Scientist: A tryptophan sits among lysines and arginines at the site on our target, a MepB family protein from Maribacter.

The target sequence is: MDFLKTQITFLKSIQLELSNIIRNKESAAYEACSFRIDNHKIISRKSKITPKKIGQFVAIWKRNKEQITTPHTQEDNFNYFMILCEKEEKTGLFIFPKEILIQKNIISTSKKEGKRGIRIYPSWDSPTSPLALKTQEWQLHYFTLLPAKTTEKKYYQKLFTHK

The starting binder, a 93-residue minibinder, is: DELEEIVNELESMLENGEDIKKMLEVVDKALEKAKKSGSKDFQLFKDLYGDVAHAYRYFAKNKDEDDDDKDDFQYLMKPLFPEARRRLRRRRR

In silico complex, binder last:
Amino acid sequence: MDFLKTQITFLKSIQLELSNIIRNKESAAYEACSFRIDNHKIISRKSKITPKKIGQFVAIWKRNKEQITTPHTQEDNFNYFMILCEKEEKTGLFIFPKEILIQKNIISTSKKEGKRGIRIYPSWDSPTSPLALKTQEWQLHYFTLLPAKTTEKKYYQKLFTHK
Amino acid sequence: DELEEIVNELESMLENGEDIKKMLEVVDKALEKAKKSGSKDFQLFKDLYGDVAHAYRYFAKNKDEDDDDKDDFQYLMKPLFPEARRRLRRRRR
């Protein structure tokens, strides 16, 4: 199975490995899982191409104790969302630190409920609406087209091994 | 099987672009019937209702949002139907 193959290849290129892989079969359509990179906890998904609308979509919900879908929260134990995007021959990774997810209200805080799914805009998508362009602008700060450039490799190697 | 028929109906409604309020009414009616009949699948109907109701509250009410992902209801809902069927089959084993 090619599950996590792209993520593993990227991390190997920066001398890192995944550990503690936990799959979520309930969201298998988005390749839902979690894993660790060194001491960082990652929530991982793969987005879907949406034929009728520019961009891609990814469900990022979890199930609460009552087995009902809910957004992740700021109290959840994770450091990054990692979202794999593919279109034709292009492949890229969004790696969102928890802090931007709080700032953009993607995960729940005491003040506002987060989101169960989000639309994302890799560098190869060209949305036209003002809101989509604003969303793509901030999202692309966390996007790496694969294979990563040397500077991007150095950045992420330092990020994931930072003490 | 009544639960599987409801899931098939919801999936058809989603593919046909039906409004989620109508989908919620279908599940609500099925949940009430399951409660009155004492169905062993009552909890599964309740879980399905909860998932549809949360989607309705989030998307159909047109909340003030700063992003443009509010119209992506179908991509959020589609994975829930195979999961509901999977839970039904597990329960009946």

Colleague: Every structure and binding outcome here is computed, not measured. That tryptophan is the target's Trp61, and the binder approaches with helix 3, helix 4 and the acidic loop between them. Each step mutates the reference, the best design so far.

Scientist: Is the effect of D69N, D71N, R86W and R87K on affinity positive, negative or null?

Colleague: Null, as predicted, so the start remains the reference. Binder positions 69 and 71 have no steady contact before or after, and 86 still only grazes target Lys25. Lys87 keeps a positive charge near target Arg63, so little changes chemically there.

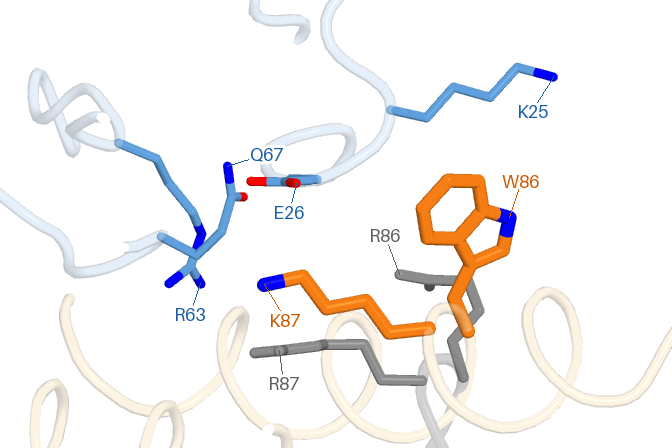
R87K and R86W near target Lys25, Glu26 and Arg63, with old side chains gray, new ones orange and target residues blue. The close-ups each come from a single predicted structure, whose polar contacts are dashed; only those that persist from model to model count as bonds in the text.

Scientist: What's the binding verdict on H54F, Y75E and M77L?

Colleague: Unfavorable: weaker predicted binding, and the variant cannot be placed reliably. In the reference, binder His54 rests against target Ile68 and Arg116, while Tyr75 lies on target Thr50 and Phe57. Met77 has no steady contact. Glutamate may suit that partly nonpolar patch poorly, though no mutation is isolated.

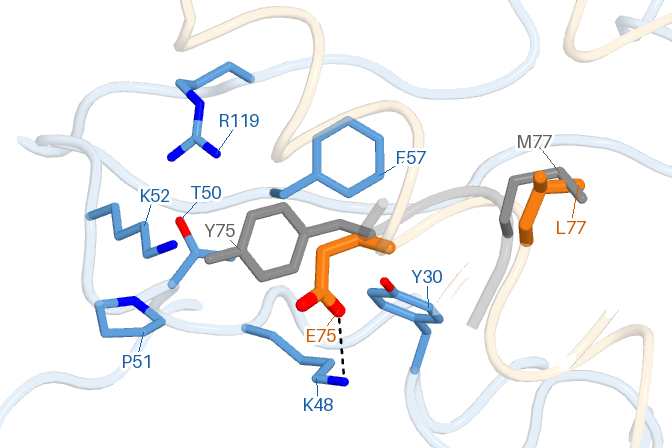
Y75E and M77L with target Tyr30, Thr50 and Phe57.

Scientist: How does the D47P, Y58H, R86Y variant compare with the reference?

Colleague: It far outperforms it in predicted affinity and becomes the reference. Binder Pro47 settles against target Gln67, where aspartate only brushed Glu66. Tyr86 packs against target Glu26, while His58 gives up tyrosine's contact with target Lys115. Binder Glu83 and Arg87 gain salt bridges to target Arg63 and Glu26, respectively. Better packing and charge pairing plausibly share the credit.

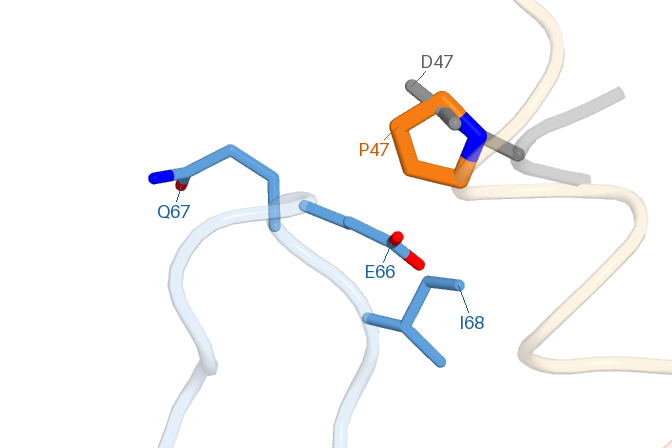
D47P beside target Glu66, Gln67 and Ile68.

Scientist: What effect do L80I and E83S have on affinity?

Colleague: Negative, by prediction. Binder Ile80 meets target Trp61 and Thr69 more closely than leucine does. Ser83 hydrogen-bonds to target Glu26 and Arg63, but lacks glutamate's Arg63 salt bridge and Ser27 contacts. Those losses may outweigh the packing in this combination.

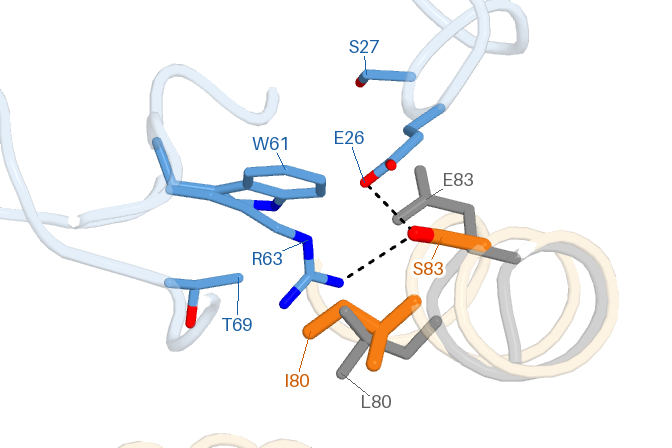
E83S and L80I with target Glu26, Trp61, Arg63 and Thr69.

Scientist: What's the verdict on D51S, E65D and E83S?

Colleague: Unfavorable: predicted binding weakens. Binder Ser51 keeps a hydrogen bond to target Thr69, but loses aspartate's backbone bond and packing there. Position 65 still lacks a steady partner. Both serines replace acids that paired with target Arg63, and binder Tyr86 and Arg87 lose their contacts with target Glu26. The cost may be cumulative.

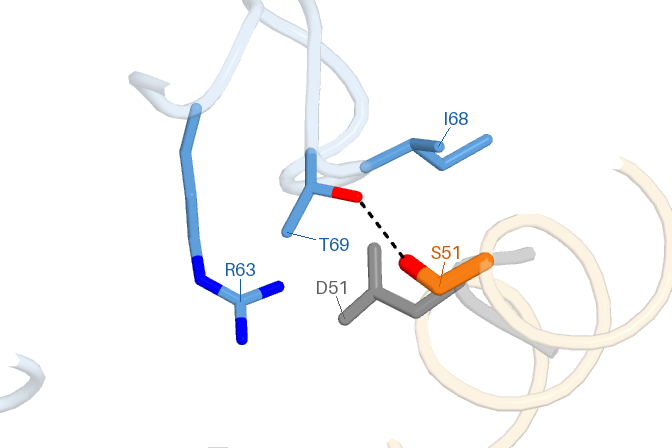
D51S near target Arg63, Ile68 and Thr69.

Scientist: How does D51A, D71E, P79R, E83R compare?

Colleague: It falls far short in predicted binding, with no dependable pose. Alanine cannot make binder Asp51's side-chain hydrogen bonds to target Thr69. Arginines replace Pro79, which rests on target Ala29 and Tyr30, and Glu83, which pairs with target Arg63, so crowding and repulsion are plausible. Asp71 only skims target Lys52 and Lys53.

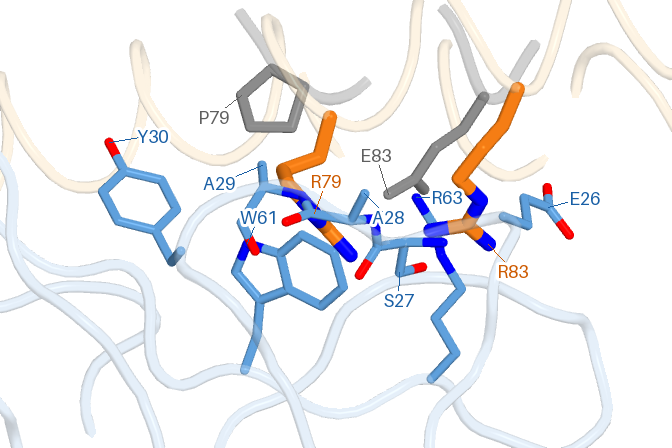
E83R and P79R laid onto the earlier design's pose, near target Glu26, Tyr30 and Arg63.

Scientist: Are D71K, L76G and Y86M positive, negative or null?

Colleague: Strongly negative in the prediction, again without a trustworthy pose. Glycine removes the binder's Leu76 side chain from target Phe57 and Arg116, and can loosen a helix. Lys71 would bring positive charge toward the target's lysines, and methionine replaces the ring lying on target Glu26. Any could contribute.

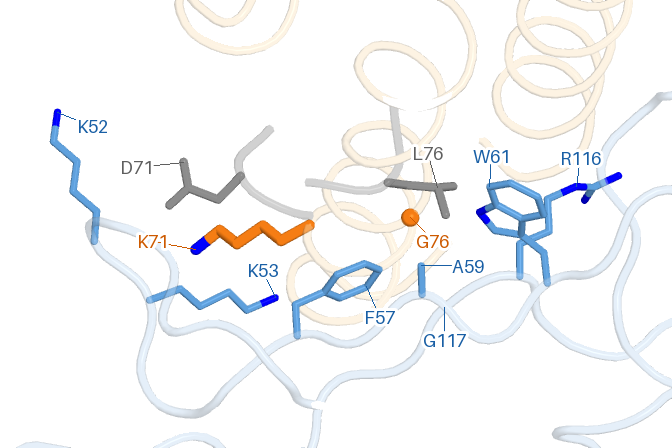
L76G and D71K with target Lys52, Lys53, Phe57 and Arg116.

Scientist: What's the verdict on H54Q, D72R, Y75R and L76I?

Colleague: Very unfavorable: much weaker predicted binding, with a shifted pose. Binder Arg72 forfeits aspartate's salt bridges to target Lys53 and Arg119, and Arg75 puts like charge beside Arg119. Gln54 only grazes target Arg116, where histidine packed. Ile76 additionally reaches target Ala59 and Trp61, but repulsion from this basic surface probably dominates.

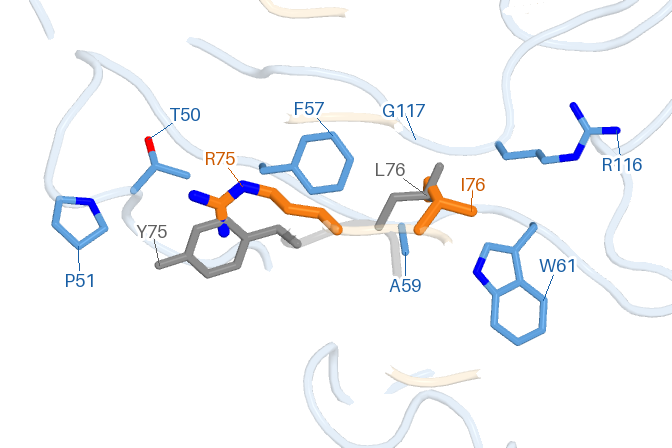
L76I and Y75R with target Thr50, Phe57, Ala59 and Trp61.

Scientist: How does P47V, H54Y, D66E compare?

Colleague: It matches the reference closely in predicted affinity and is not kept. Binder Val47 and Tyr54 preserve the packing on target Gln67 and Arg116, respectively, suggesting some latitude. Glu66 loses aspartate's salt bridge to target Lys53 at no evident net cost.

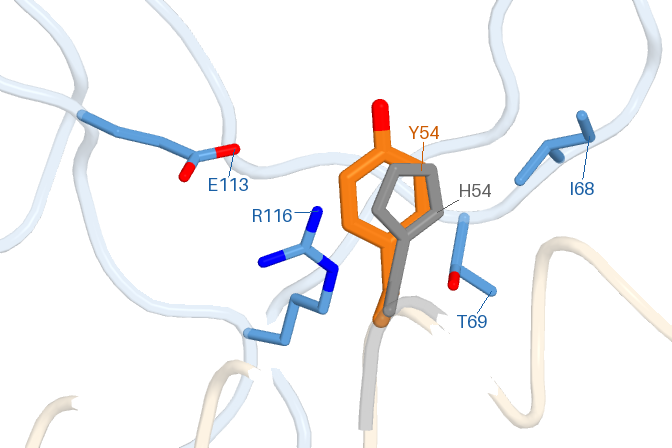
H54Y near target Ile68, Glu113 and Arg116.

Scientist: What effect do Y75F and E83M have?

Colleague: A negative one on predicted affinity. Binder Phe75 retains tyrosine's contacts and adds target Lys48 and Pro51. Met83 still touches target Glu26, but loses the Ser27 hydrogen bond and Arg63 salt bridge. Binder Pro79 and Tyr86 also shed contacts, so this part of helix 4 may sit less snugly.

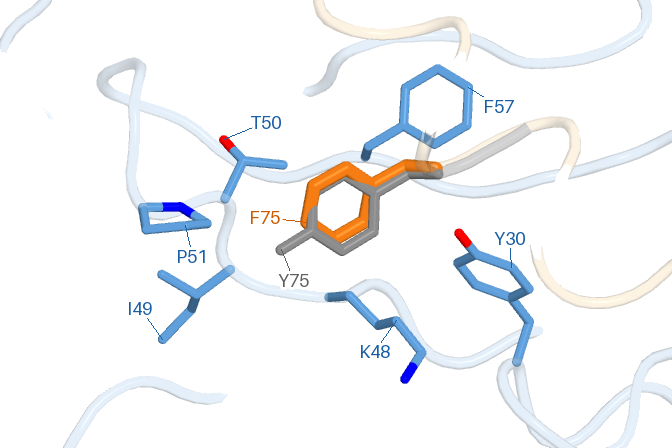
Y75F with target Lys48, Thr50, Pro51 and Phe57.

Scientist: What's the verdict on D68N and Y75L?

Colleague: Unfavorable: weaker binding is expected. Neutral Asn68 loses the binder's salt bridge from that position to target Lys53. Leu75 keeps the backbone hydrogen bond to target Tyr30 and the packing on Thr50 and Phe57, but binder Pro79 lifts off target Ala29 and Tyr30. Either the missing charge or the missing ring could matter.

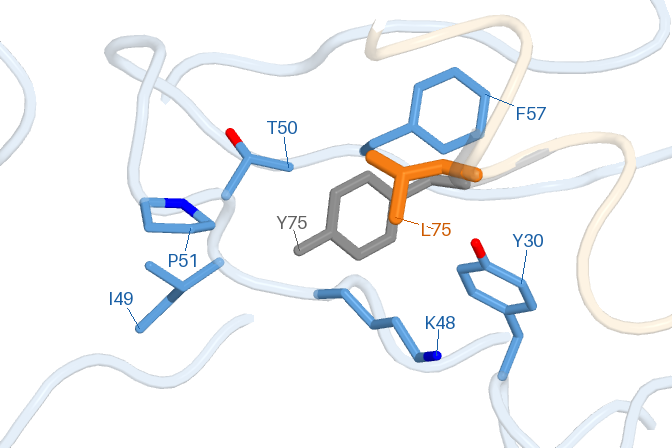
Y75L with target Tyr30, Thr50 and Phe57.

Scientist: How does D51S, D72N compare?

Colleague: It outperforms the reference in predicted binding and replaces it. This time binder Ser51 preserves the hydrogen bonding and packing at target Thr69, losing only the Arg63 salt bridge. Asn72 stays on target Phe57 and trades its salt bridges for packing and a hydrogen bond with Arg119. Binder His58 now hydrogen-bonds to target Glu113, and His54 moves from target Arg116 to Ile68. Apparently, well-placed neutral polar groups can stand in for these acids.

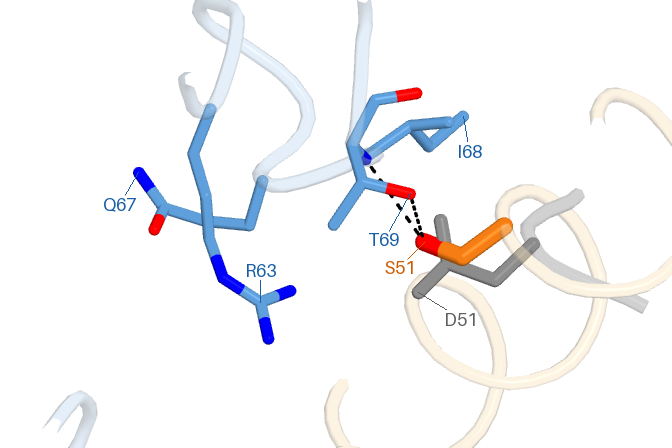
D51S beside target Arg63, Ile68 and Thr69.

Scientist: Are S51A, D66N and P79L positive, negative or null?

Colleague: Strongly negative, as modelled, and no reliable pose emerges. Alanine removes the binder hydroxyl that bonds to target Thr69. The other mutations alter Asp66, against target Leu131, and Pro79, against target Ala29. Both variants with Ala51 also replace Pro79, so those effects cannot be separated.

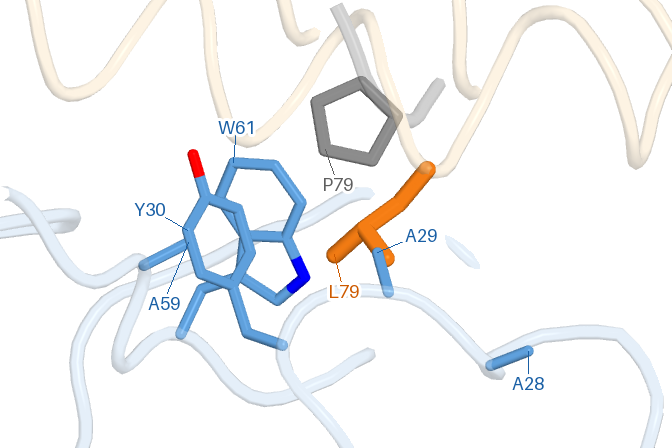
P79L laid onto the earlier design's pose, near target Ala29, Tyr30 and Trp61.

Scientist: What's the verdict on H54W and E83W?

Colleague: Very unfavorable: predicted binding is much weaker. Binder Trp54 lies on target Arg116 instead of Ile68, and Trp83 keeps target Glu26 but loses Ser27 and Arg63. Binder Ser51 loses its backbone bond to target Thr69, and His58 its bond to target Glu113. The bulky rings probably disturb their neighbors' fit.

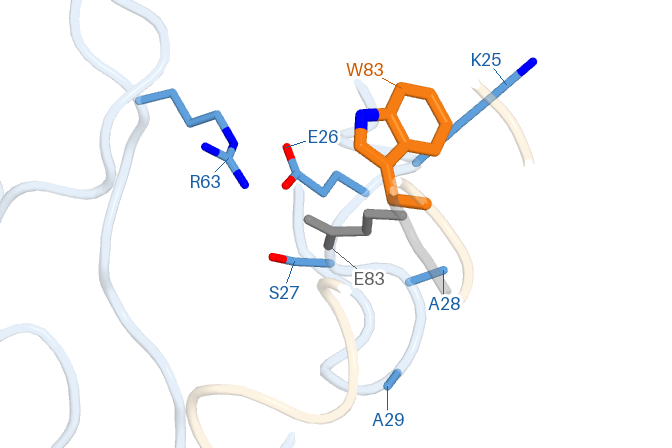
E83W with target Glu26, Ser27 and Arg63.

Scientist: How does V27L, E65D, Y75H, E83S compare?

Colleague: It outperforms the reference in the predictions and is carried forward. Binder Asp65 gains a salt bridge to target Lys115, while neighboring Asp66 and Asp67 engage target Tyr121 and Ile118, respectively. His75 keeps tyrosine's contacts, and Leu27 stays off the interface. Ser83 gives up target Arg63 and Ser27 but hydrogen-bonds to Glu26. E65D and E83S both appeared in weaker variants, so context seems to matter; the better-seated loop may explain this gain.

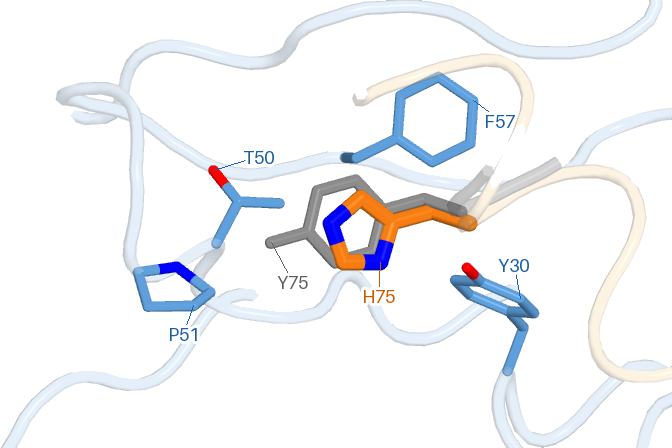
Y75H with target Tyr30, Thr50 and Phe57.

Scientist: What effect do A60L, L80I and L88Y have?

Colleague: Negative for predicted affinity. Binder positions 60 and 88 have no steady target contact either way. Ile80 only grazes target Trp61, where leucine packed, and binder Leu76 loses target Ala59. Both Ile80 variants fare worse despite opposite changes in packing, so contacts alone do not explain the pattern.

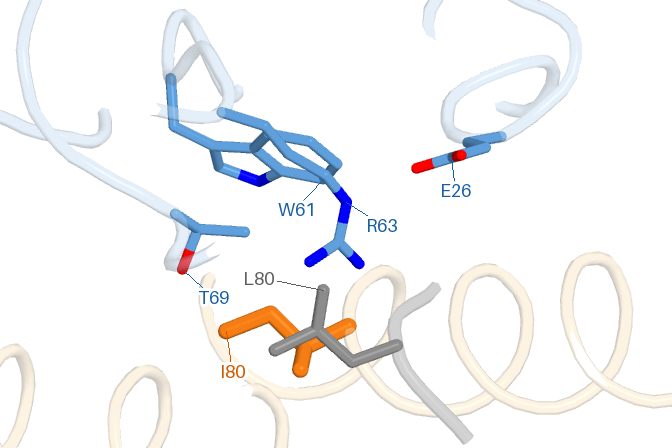
L80I with target Trp61, Arg63 and Thr69.

Scientist: Which design is best overall?

Colleague: The one carrying D47P, D51S, Y58H, D72N and R86Y, plus V27L, E65D, Y75H and E83S. Its predicted binding is far better than the start's, with a confidently modelled interface.

Its sequence is: DELEEIVNELESMLENGEDIKKMLEVLDKALEKAKKSGSKDFQLFKPLYGSVAHAYRHFAKNKDDDDDDKDNFQHLMKPLFPSARYRLRRRRR

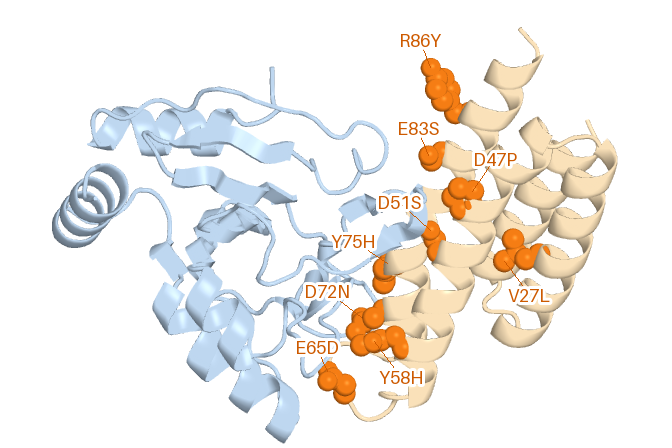
The final complex, with the target pale blue, the binder pale orange and side chains that differ from the start as orange spheres.

Scientist: What does this target want from a binder?

Colleague: On helix 3, the predictions favor a small hydrogen-bonding side chain at 51 for target Thr69, a compact nonpolar one at 47 for Gln67, and histidines at 54 and 58 for Ile68 and Glu113. In the loop, they favor acids facing target Lys53 and Lys115.

On helix 4, they favor asparagine at 72 for target Arg119, a polar ring at 75 over Thr50 and Phe57, and leucines at 76 and 80 against Phe57 and Trp61. At 83, glutamate can pair with target Arg63 or, in a suitable setting, serine can bond to Glu26, which binder Arg87 also engages.

They disfavor positive charge at binder positions 71, 72 and 75, alanine at 51, glycine at 76, replacing Pro79, and tryptophans at 54 and 83. Since the mutations come in groups, each preference is an inference.